# Editing a nanobody against a Schistosoma U2A'-like domain

The target is a Schistosoma protein containing a U2A'/phosphoprotein 32 family A C-terminal domain, and the sequence used may be just one domain of it. The site combines helical surface with neighbouring loops.

Target sequence: MFYLLHRENQIGSLEEIKKLSNLQCLRTVILTDNPVYDVKDYRLEVRVCLVNLRRLDKDIYTMEENEEADELAIQRMQPT

Starting nanobody (VHH): EVQLVESGGGLVQAGGSLRLSCVASGIDIGHNLLAWYRQPPGNERDWVATILSRKTGYADSVKGRFTVSRDNAKNTLYLQMNSLEPEDTATYYCWDNVINIWGQGTLVTVSS

Predicted complex (target, then binder):
Amino acid sequence: MFYLLHRENQIGSLEEIKKLSNLQCLRTVILTDNPVYDVKDYRLEVRVCLVNLRRLDKDIYTMEENEEADELAIQRMQPT
Amino acid sequence: EVQLVESGGGLVQAGGSLRLSCVASGIDIGHNLLAWYRQPPGNERDWVATILSRKTGYADSVKGRFTVSRDNAKNTLYLQMNSLEPEDTATYYCWDNVINIWGQGTLVTVSS
Repeated sequence: MFYLLHRENQIGSLEEIKKLSNLQCLRTVILTDNPVYDVKDYRLEVRVCLVNLRRLDKDIYTMEENEEADELAIQRMQPT
Repeated sequence: EVQLVESGGGLVQAGGSLRLSCVASGIDIGHNLLAWYRQPPGNERDWVATILSRKTGYADSVKGRFTVSRDNAKNTLYLQMNSLEPEDTATYYCWDNVINIWGQGTLVTVSS
């Protein structure tokens, strides 16, 4: 199980979160105190960026959250 | 080194079928969001199909004719293409969203 703790507001966007997908074993990330924490639908959006993530901050993703995020990730593959 | 290698392309007559494979090495693709894209001659790369977990999605132009699937034991992504049309002529690429890498592509040519 791998941790990434980010403090001091270094991560402000989902584009920066997406770069963490290069960490193939990343399962837990803590992003409280980062500006990205304030993004609309934060928990859902982070899970869409990091499809293998099991835990964000203190909370493990539920089955319902995982299903919603997976469905949204597939829907976003459609061209707009 | 992480690699995706597409194969199975070739020349096929309209109405025919072809199965593409994408073999991954250096990573376990079983949990990743995977996709097929295609680039028709002289055009941009277009999304074709996606698989994540047990869910799939398809571009409208291929829905009902193409099926994406994954064999985790072989670390391989597949695209079954049926009822092929000349408009399906393209270089087909597999893509792994999690690590943002592409294969080299495999050429599919559909003749009338």

All structures and binding outcomes here were computed, not measured. Numbering is sequential along each chain, not by an antibody scheme.

In the starting model, the binder's Leu33, Tyr37, Trp47, Thr50 and Trp95 surrounded target Met77. CDR2 lay along the helix bearing target Asp70, Glu71 and Ile74, while CDR3 met target Lys18, Ser21 and Gln24. Every edit below is to the binder, and each variant was compared with the incumbent, the best design up to that point.

## 1. Ser53Lys

Were the binder to take on Ser53Lys, the predicted result would be improved binding. This CDR2 serine only grazed target Asp70, whereas lysine reached it and formed a salt bridge. That pairing apparently outweighed the nearby like charge of target Arg47. The variant became the incumbent.

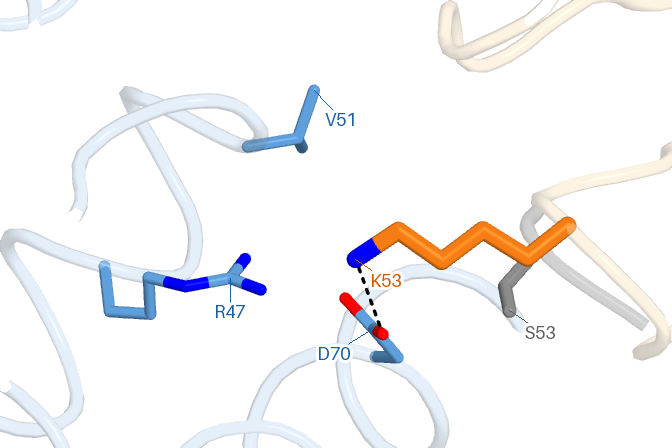
Ser53Lys with target Arg47, Val51 and Asp70, showing the old side chain in gray, the new one in orange and target residues in blue. Here and below, any dashes link polar atoms that lie close in one sampled model; the text counts only contacts that most of the models share.

## 2. Ile27Trp, Thr50Ile, Thr56Val, Gly57Ser

Ile27Trp, Thr50Ile, Thr56Val and Gly57Ser together: predicted binding deteriorated sharply. In CDR2, Ile50 kept threonine's contacts, Val56 had no consistent partner, and Ser57 gained a hydrogen bond to target Gln78. However, CDR1's Trp27 and CDR3's Ile99 no longer sat firmly against target Gln24, and framework Tyr37 and Trp47 lost target Met77. Such scattered losses suggested a shifted binder, though no single edit could be blamed.

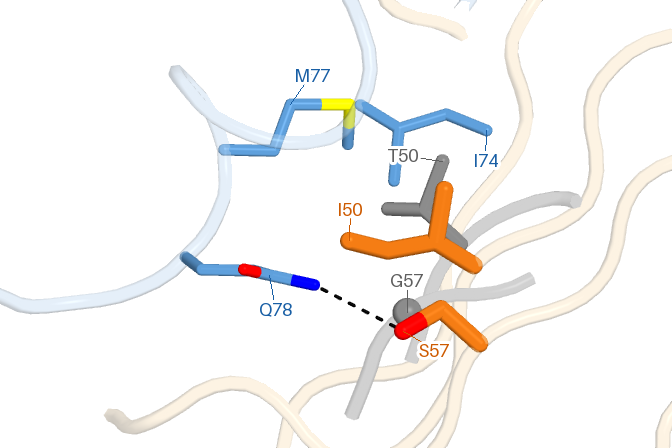
Thr50Ile and Gly57Ser with target Ile74, Met77 and Gln78.

## 3. Asp28Thr, Lys55Arg, Val98Pro, Ile99Val

For Asp28Thr, Lys55Arg, Val98Pro and Ile99Val, the computed verdict was worse binding. Position 28 stayed marginal. Arg55 kept lysine's salt bridge to target Glu67 but not the one to Glu71, and the shorter Val99 drew back from target Gln24. Pro98 still met target Ser21, but its neighbour Asn97 lost a backbone hydrogen bond to target Lys18, perhaps because proline constrained CDR3.

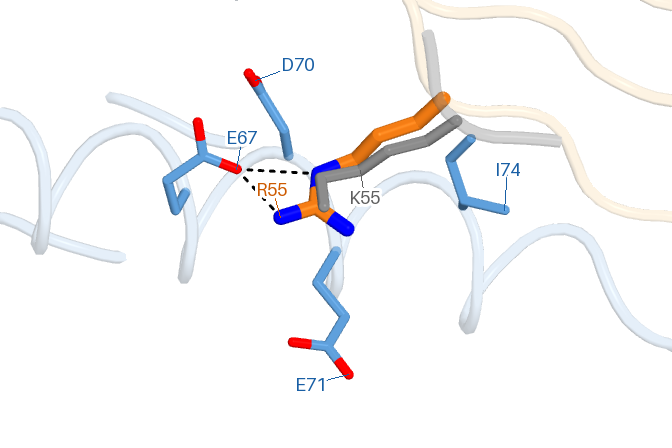
Lys55Arg with target Glu67, Asp70, Glu71 and Ile74.

## 4. His31Asn, Lys55Leu, Thr56Ser, Val98Thr

I'd call the set His31Asn, Lys55Leu, Thr56Ser and Val98Thr a predicted winner. Leu55 gave up lysine's salt bridges and lay against target Asp70, Glu71 and Ile74, so a positive charge seemed dispensable there despite the acidic surroundings. Thr98 kept valine's contacts with target Ser21, positions 31 and 56 stayed peripheral, and the binder's Lys53 gained a hydrogen bond to the backbone of target Val51. The credit could not be divided, and all four edits were carried forward.

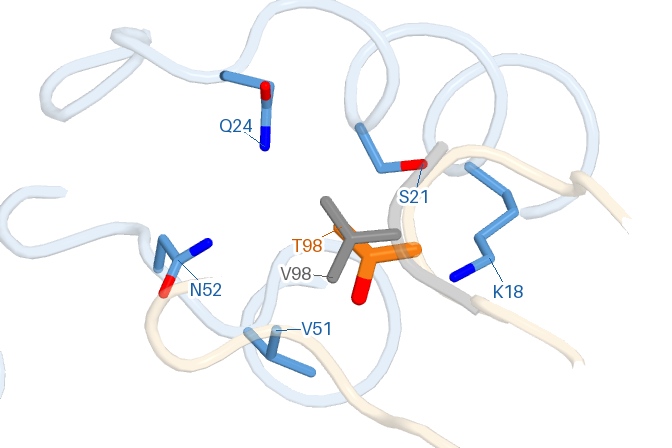
Val98Thr with target Lys18, Ser21, Gln24, Val51 and Asn52.

## 5. Leu55Val

Leu55Val probably impaired binding, according to the model. Valine retained target Ile74 but lost Asp70 and Glu71. Both side chains are hydrophobic, so the likely difference was leucine's longer reach across the helix.

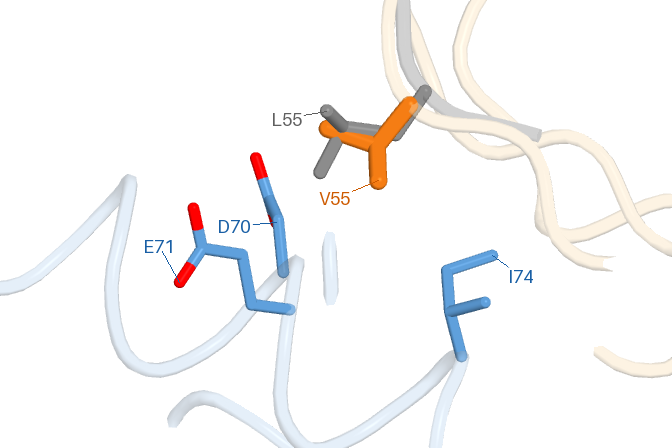
Leu55Val with target Asp70, Glu71 and Ile74.

## 6. Asn31Val, Leu52Pro, Ser56Lys, Gly57Tyr

With Asn31Val, Leu52Pro, Ser56Lys and Gly57Tyr, the expected result was a large loss of binding. The complex could not be modelled reliably, so the new contacts were unknown. Leu52 had been the best-engaged of these residues, bridging target Val51, Asp70 and Ile74. Proline there was a plausible culprit, as was replacing the flexible Gly57.

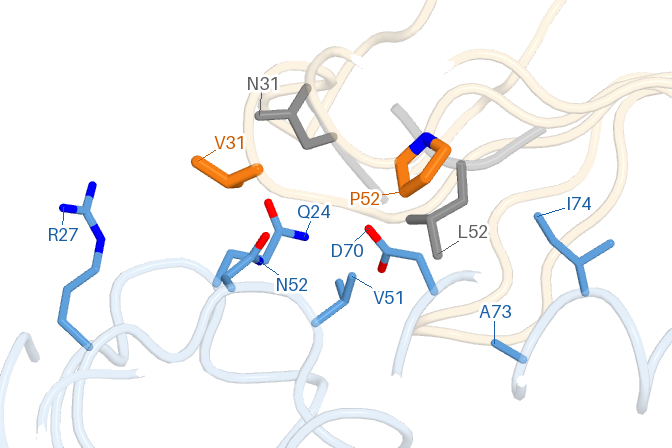
Leu52Pro and Asn31Val with target residues including Val51, Asn52, Asp70 and Ile74.

## 7. Ile27Val

Ile27Val: predicted binding held about steady. The smaller CDR1 side chain still rested against target Gln24, so isoleucine's extra carbon seemed to add little. The incumbent kept Ile27.

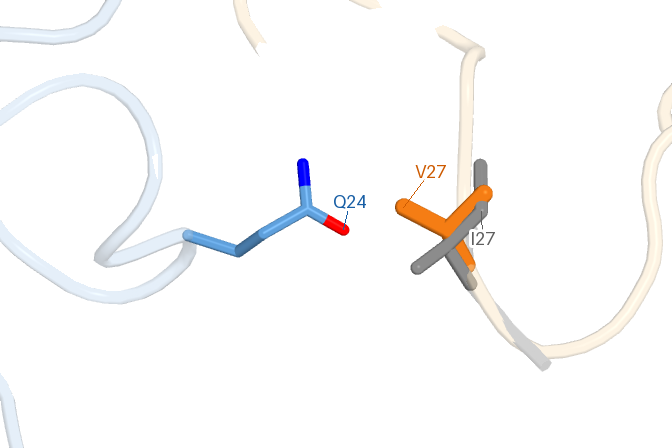
Ile27Val with target Gln24.

## 8. Trp95Met

The computed verdict on Trp95Met was little change. Methionine lost tryptophan's contact with target Met77, but the binder's Asn97 picked up that residue, and Thr98 shifted its packing from target Ser21 to Val51. CDR3 may have compensated by resettling. Trp95 stayed.

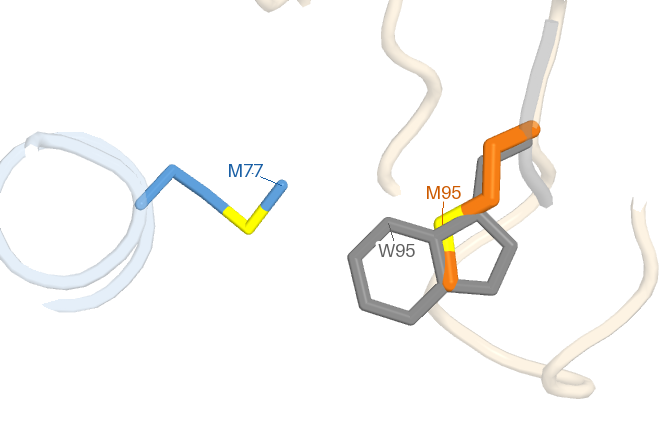
Trp95Met with target Met77.

## 9. Tyr58Phe

I'd call Tyr58Phe neutral for predicted binding. Either ring only brushed target Gln78, so this CDR2 hydroxyl apparently mattered little. The edit was not kept.

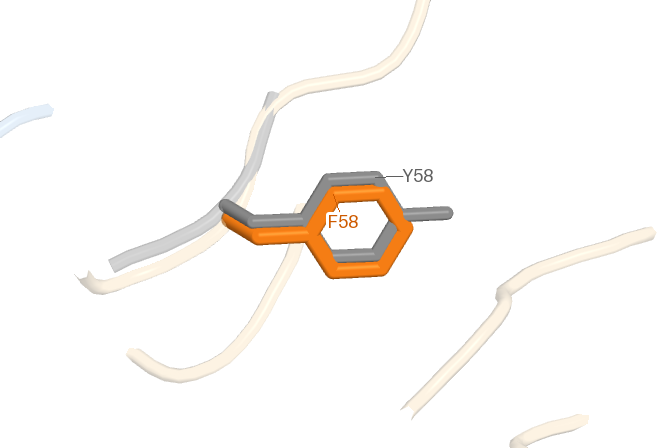
Tyr58Phe, with no target residue near enough to be drawn.

## 10. Lys53Ser

Lys53Ser probably made no real difference to modelled binding. The reversion removed the salt bridge to target Asp70 and the hydrogen bond to Val51, but also the like charge beside Arg47, while the binder's Thr98 gained contact with Val51. Lysine's earlier advantage thus seemed to depend on the surrounding sequence. Lys53 remained in the incumbent.

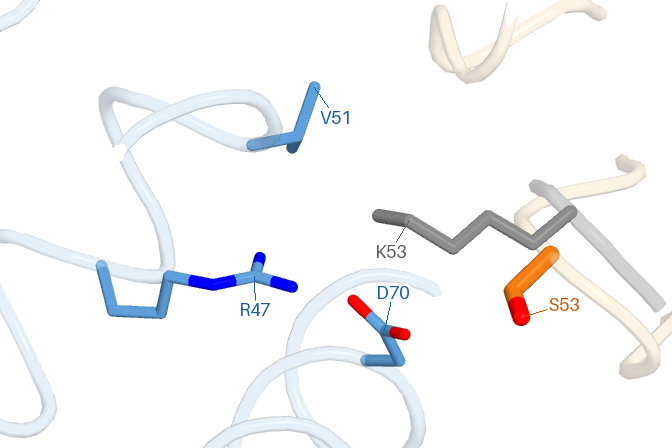
Lys53Ser with target Arg47, Val51 and Asp70.

## 11. Leu52Met

Were the binder to carry Leu52Met, it would be expected to bind less well. Methionine touched the same target residues, Val51, Asp70 and Ile74, while the hydrogen bond to target Asn52 passed from the binder's Asn32 to Asn31. The contacts offered no clear explanation, but a flexible, unbranched chain may have fitted less snugly than leucine.

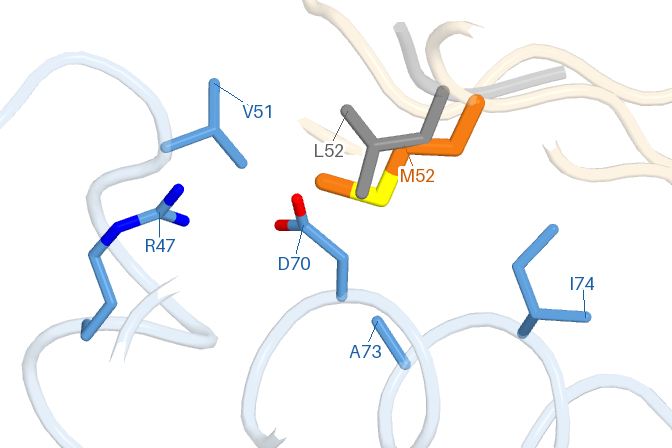
Leu52Met with target Arg47, Val51, Asp70, Ala73 and Ile74.

## 12. Asn97Tyr

Asn97Tyr: predicted binding fell steeply. Tyrosine kept the backbone hydrogen bond to target Lys18 and lay against Lys18 and Met77, but lost asparagine's additional hydrogen bond to the lysine. The binder's Leu52 also left target Val51. I suspect the ring both replaced a useful polar partner and pushed the interface out of register.

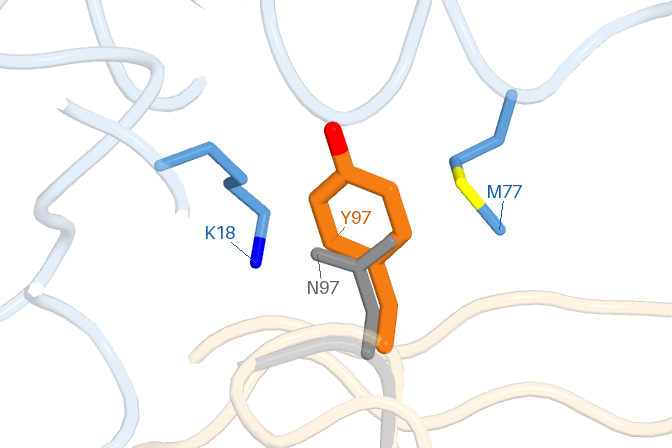
Asn97Tyr with target Lys18 and Met77.

## 13. Leu52Phe

For Leu52Phe, the computed verdict was much worse binding. The ring reached the same target residues as leucine, but framework Tyr37 lost target Met77 and the binder's Lys53 lost its hydrogen bond to Val51. The extra bulk may have levered the binder away from its seat.

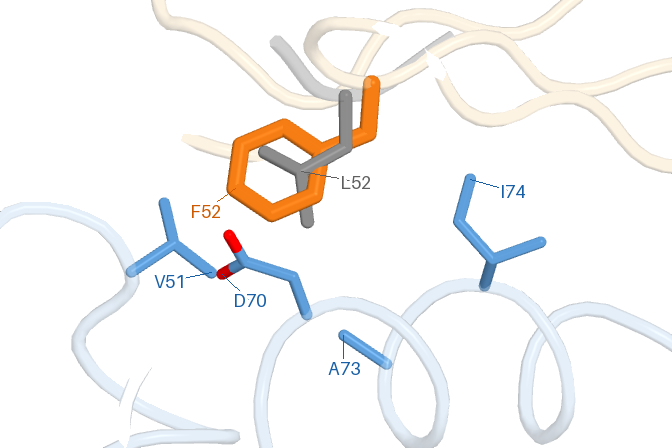
Leu52Phe with target Val51, Asp70, Ala73 and Ile74.

## 14. Thr98Asn

I'd call Thr98Asn a winner for predicted binding. Asparagine preserved the contacts with target Ser21 and added a backbone-to-backbone hydrogen bond with Asn22, against which the binder's Ile99 now settled. Since the new bond involved the main chain, asparagine probably helped by permitting a better CDR3 conformation than β-branched threonine. This variant became the incumbent.

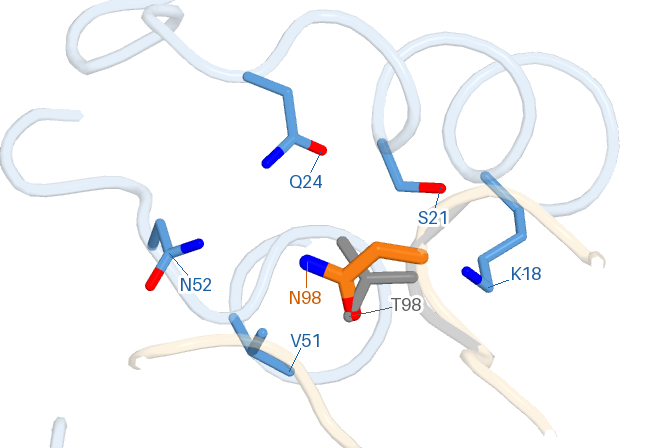
Thr98Asn with target Lys18, Ser21, Gln24, Val51 and Asn52.

## 15. Leu52Tyr

Leu52Tyr probably impaired binding severely, by the model's estimate. No trustworthy arrangement of the complex emerged. As with phenylalanine, an aromatic ring was presumably too large for the space between target Val51, Asp70 and Ile74.

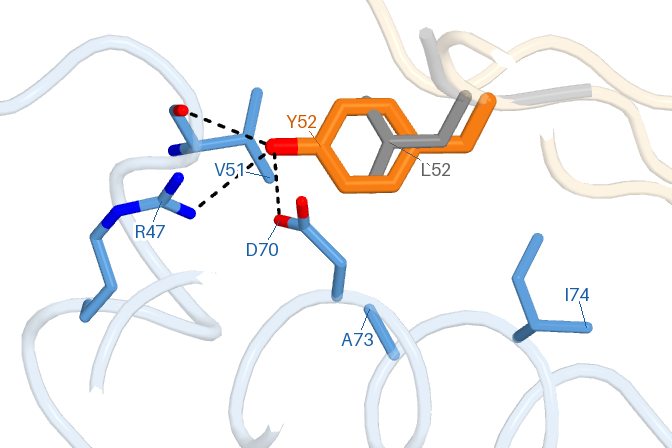
Leu52Tyr with target Arg47, Val51, Asp70, Ala73 and Ile74.

## 16. Lys53Ser, Leu55Arg, Ser56Thr, Asn98Pro

Were the binder to take on Lys53Ser, Leu55Arg, Ser56Thr and Asn98Pro, the predicted result would be far weaker binding. Ser53 gave up the salt bridge to target Asp70, Arg55 formed one with Glu71, and Thr56 stayed peripheral. Pro98, lacking an amide hydrogen, lost the main-chain bond to target Asn22, and Asn97 again lost its backbone bond to Lys18. That recurrence pointed to proline, although Arg55 was also present both times.

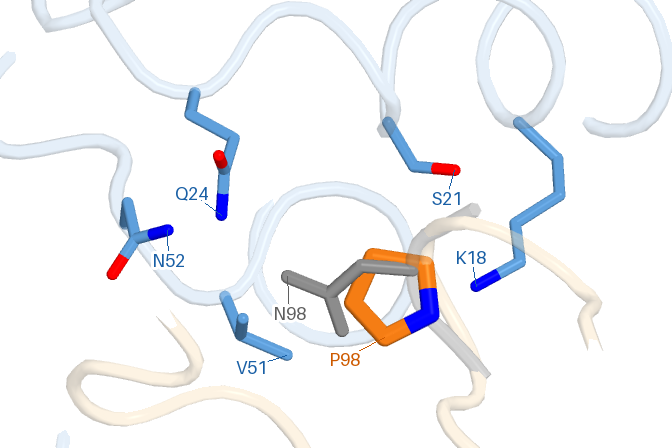
Asn98Pro with target Lys18, Ser21, Gln24, Val51 and Asn52.

## 17. Asn31Arg, Leu33Ser, Tyr58Asp, Asn97Leu

Asn31Arg, Leu33Ser, Tyr58Asp and Asn97Leu together: predicted binding dropped sharply. The binder could not be placed with confidence. Positions 31 and 58 had been marginal, but Ser33 removed a hydrophobic side chain from target Ala73 and Met77, and Leu97 had no polar group to offer Lys18. Either could have contributed.

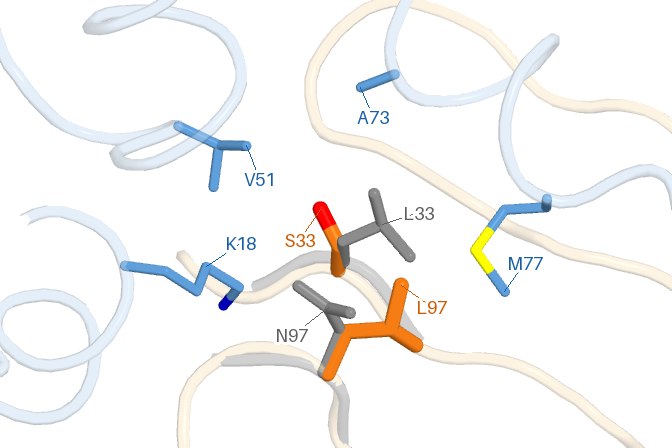
Asn97Leu and Leu33Ser, laid onto the earlier design's pose, with target Lys18, Val51, Ala73 and Met77.

## The final design and what the target wants

The best design was variant 14, carrying His31Asn, Ser53Lys, Lys55Leu, Thr56Ser and Val98Asn relative to the start. It was predicted to bind far better than the starting nanobody, with a confidently modelled interface.

Final sequence: EVQLVESGGGLVQAGGSLRLSCVASGIDIGNNLLAWYRQPPGNERDWVATILKRLSGYADSVKGRFTVSRDNAKNTLYLQMNSLEPEDTATYYCWDNNINIWGQGTLVTVSS

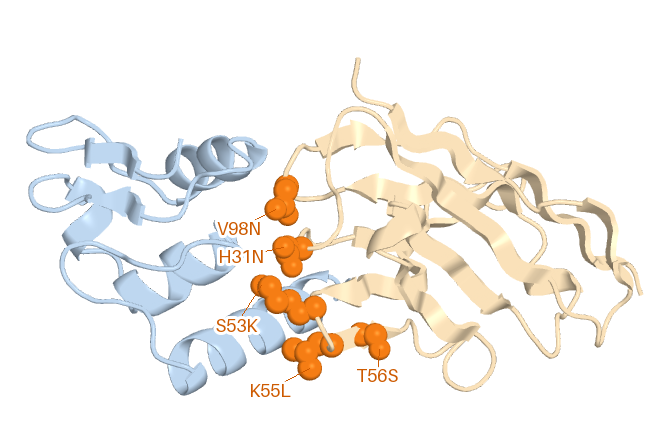
The final complex, with the target in pale blue, the binder in pale orange and side chains that differ from the start as orange spheres.

The predictions favored a largely hydrophobic cradle for target Met77, built from the binder's Leu33, Tyr37, Trp47, Thr50 and Trp95, though methionine was tolerated at 95. In CDR2 they favored leucine at 52, against target Val51, Asp70 and Ile74, and leucine's reach at 55, across Asp70 and Glu71. Lysine at 53 paired with target Asp70, but its benefit depended on context.

In CDR3 they favored small polar side chains: Asn97 to hydrogen-bond with target Lys18, and Asn98 to bring the backbone against Ser21 and Asn22. Binder positions 27 and 58 accepted conservative changes.

The predictions argued against aromatics or methionine at 52, valine at 55 and tyrosine at 97. Proline at 52 or 98 and arginine at 55 also looked unfavorable, though they were only tried alongside other edits.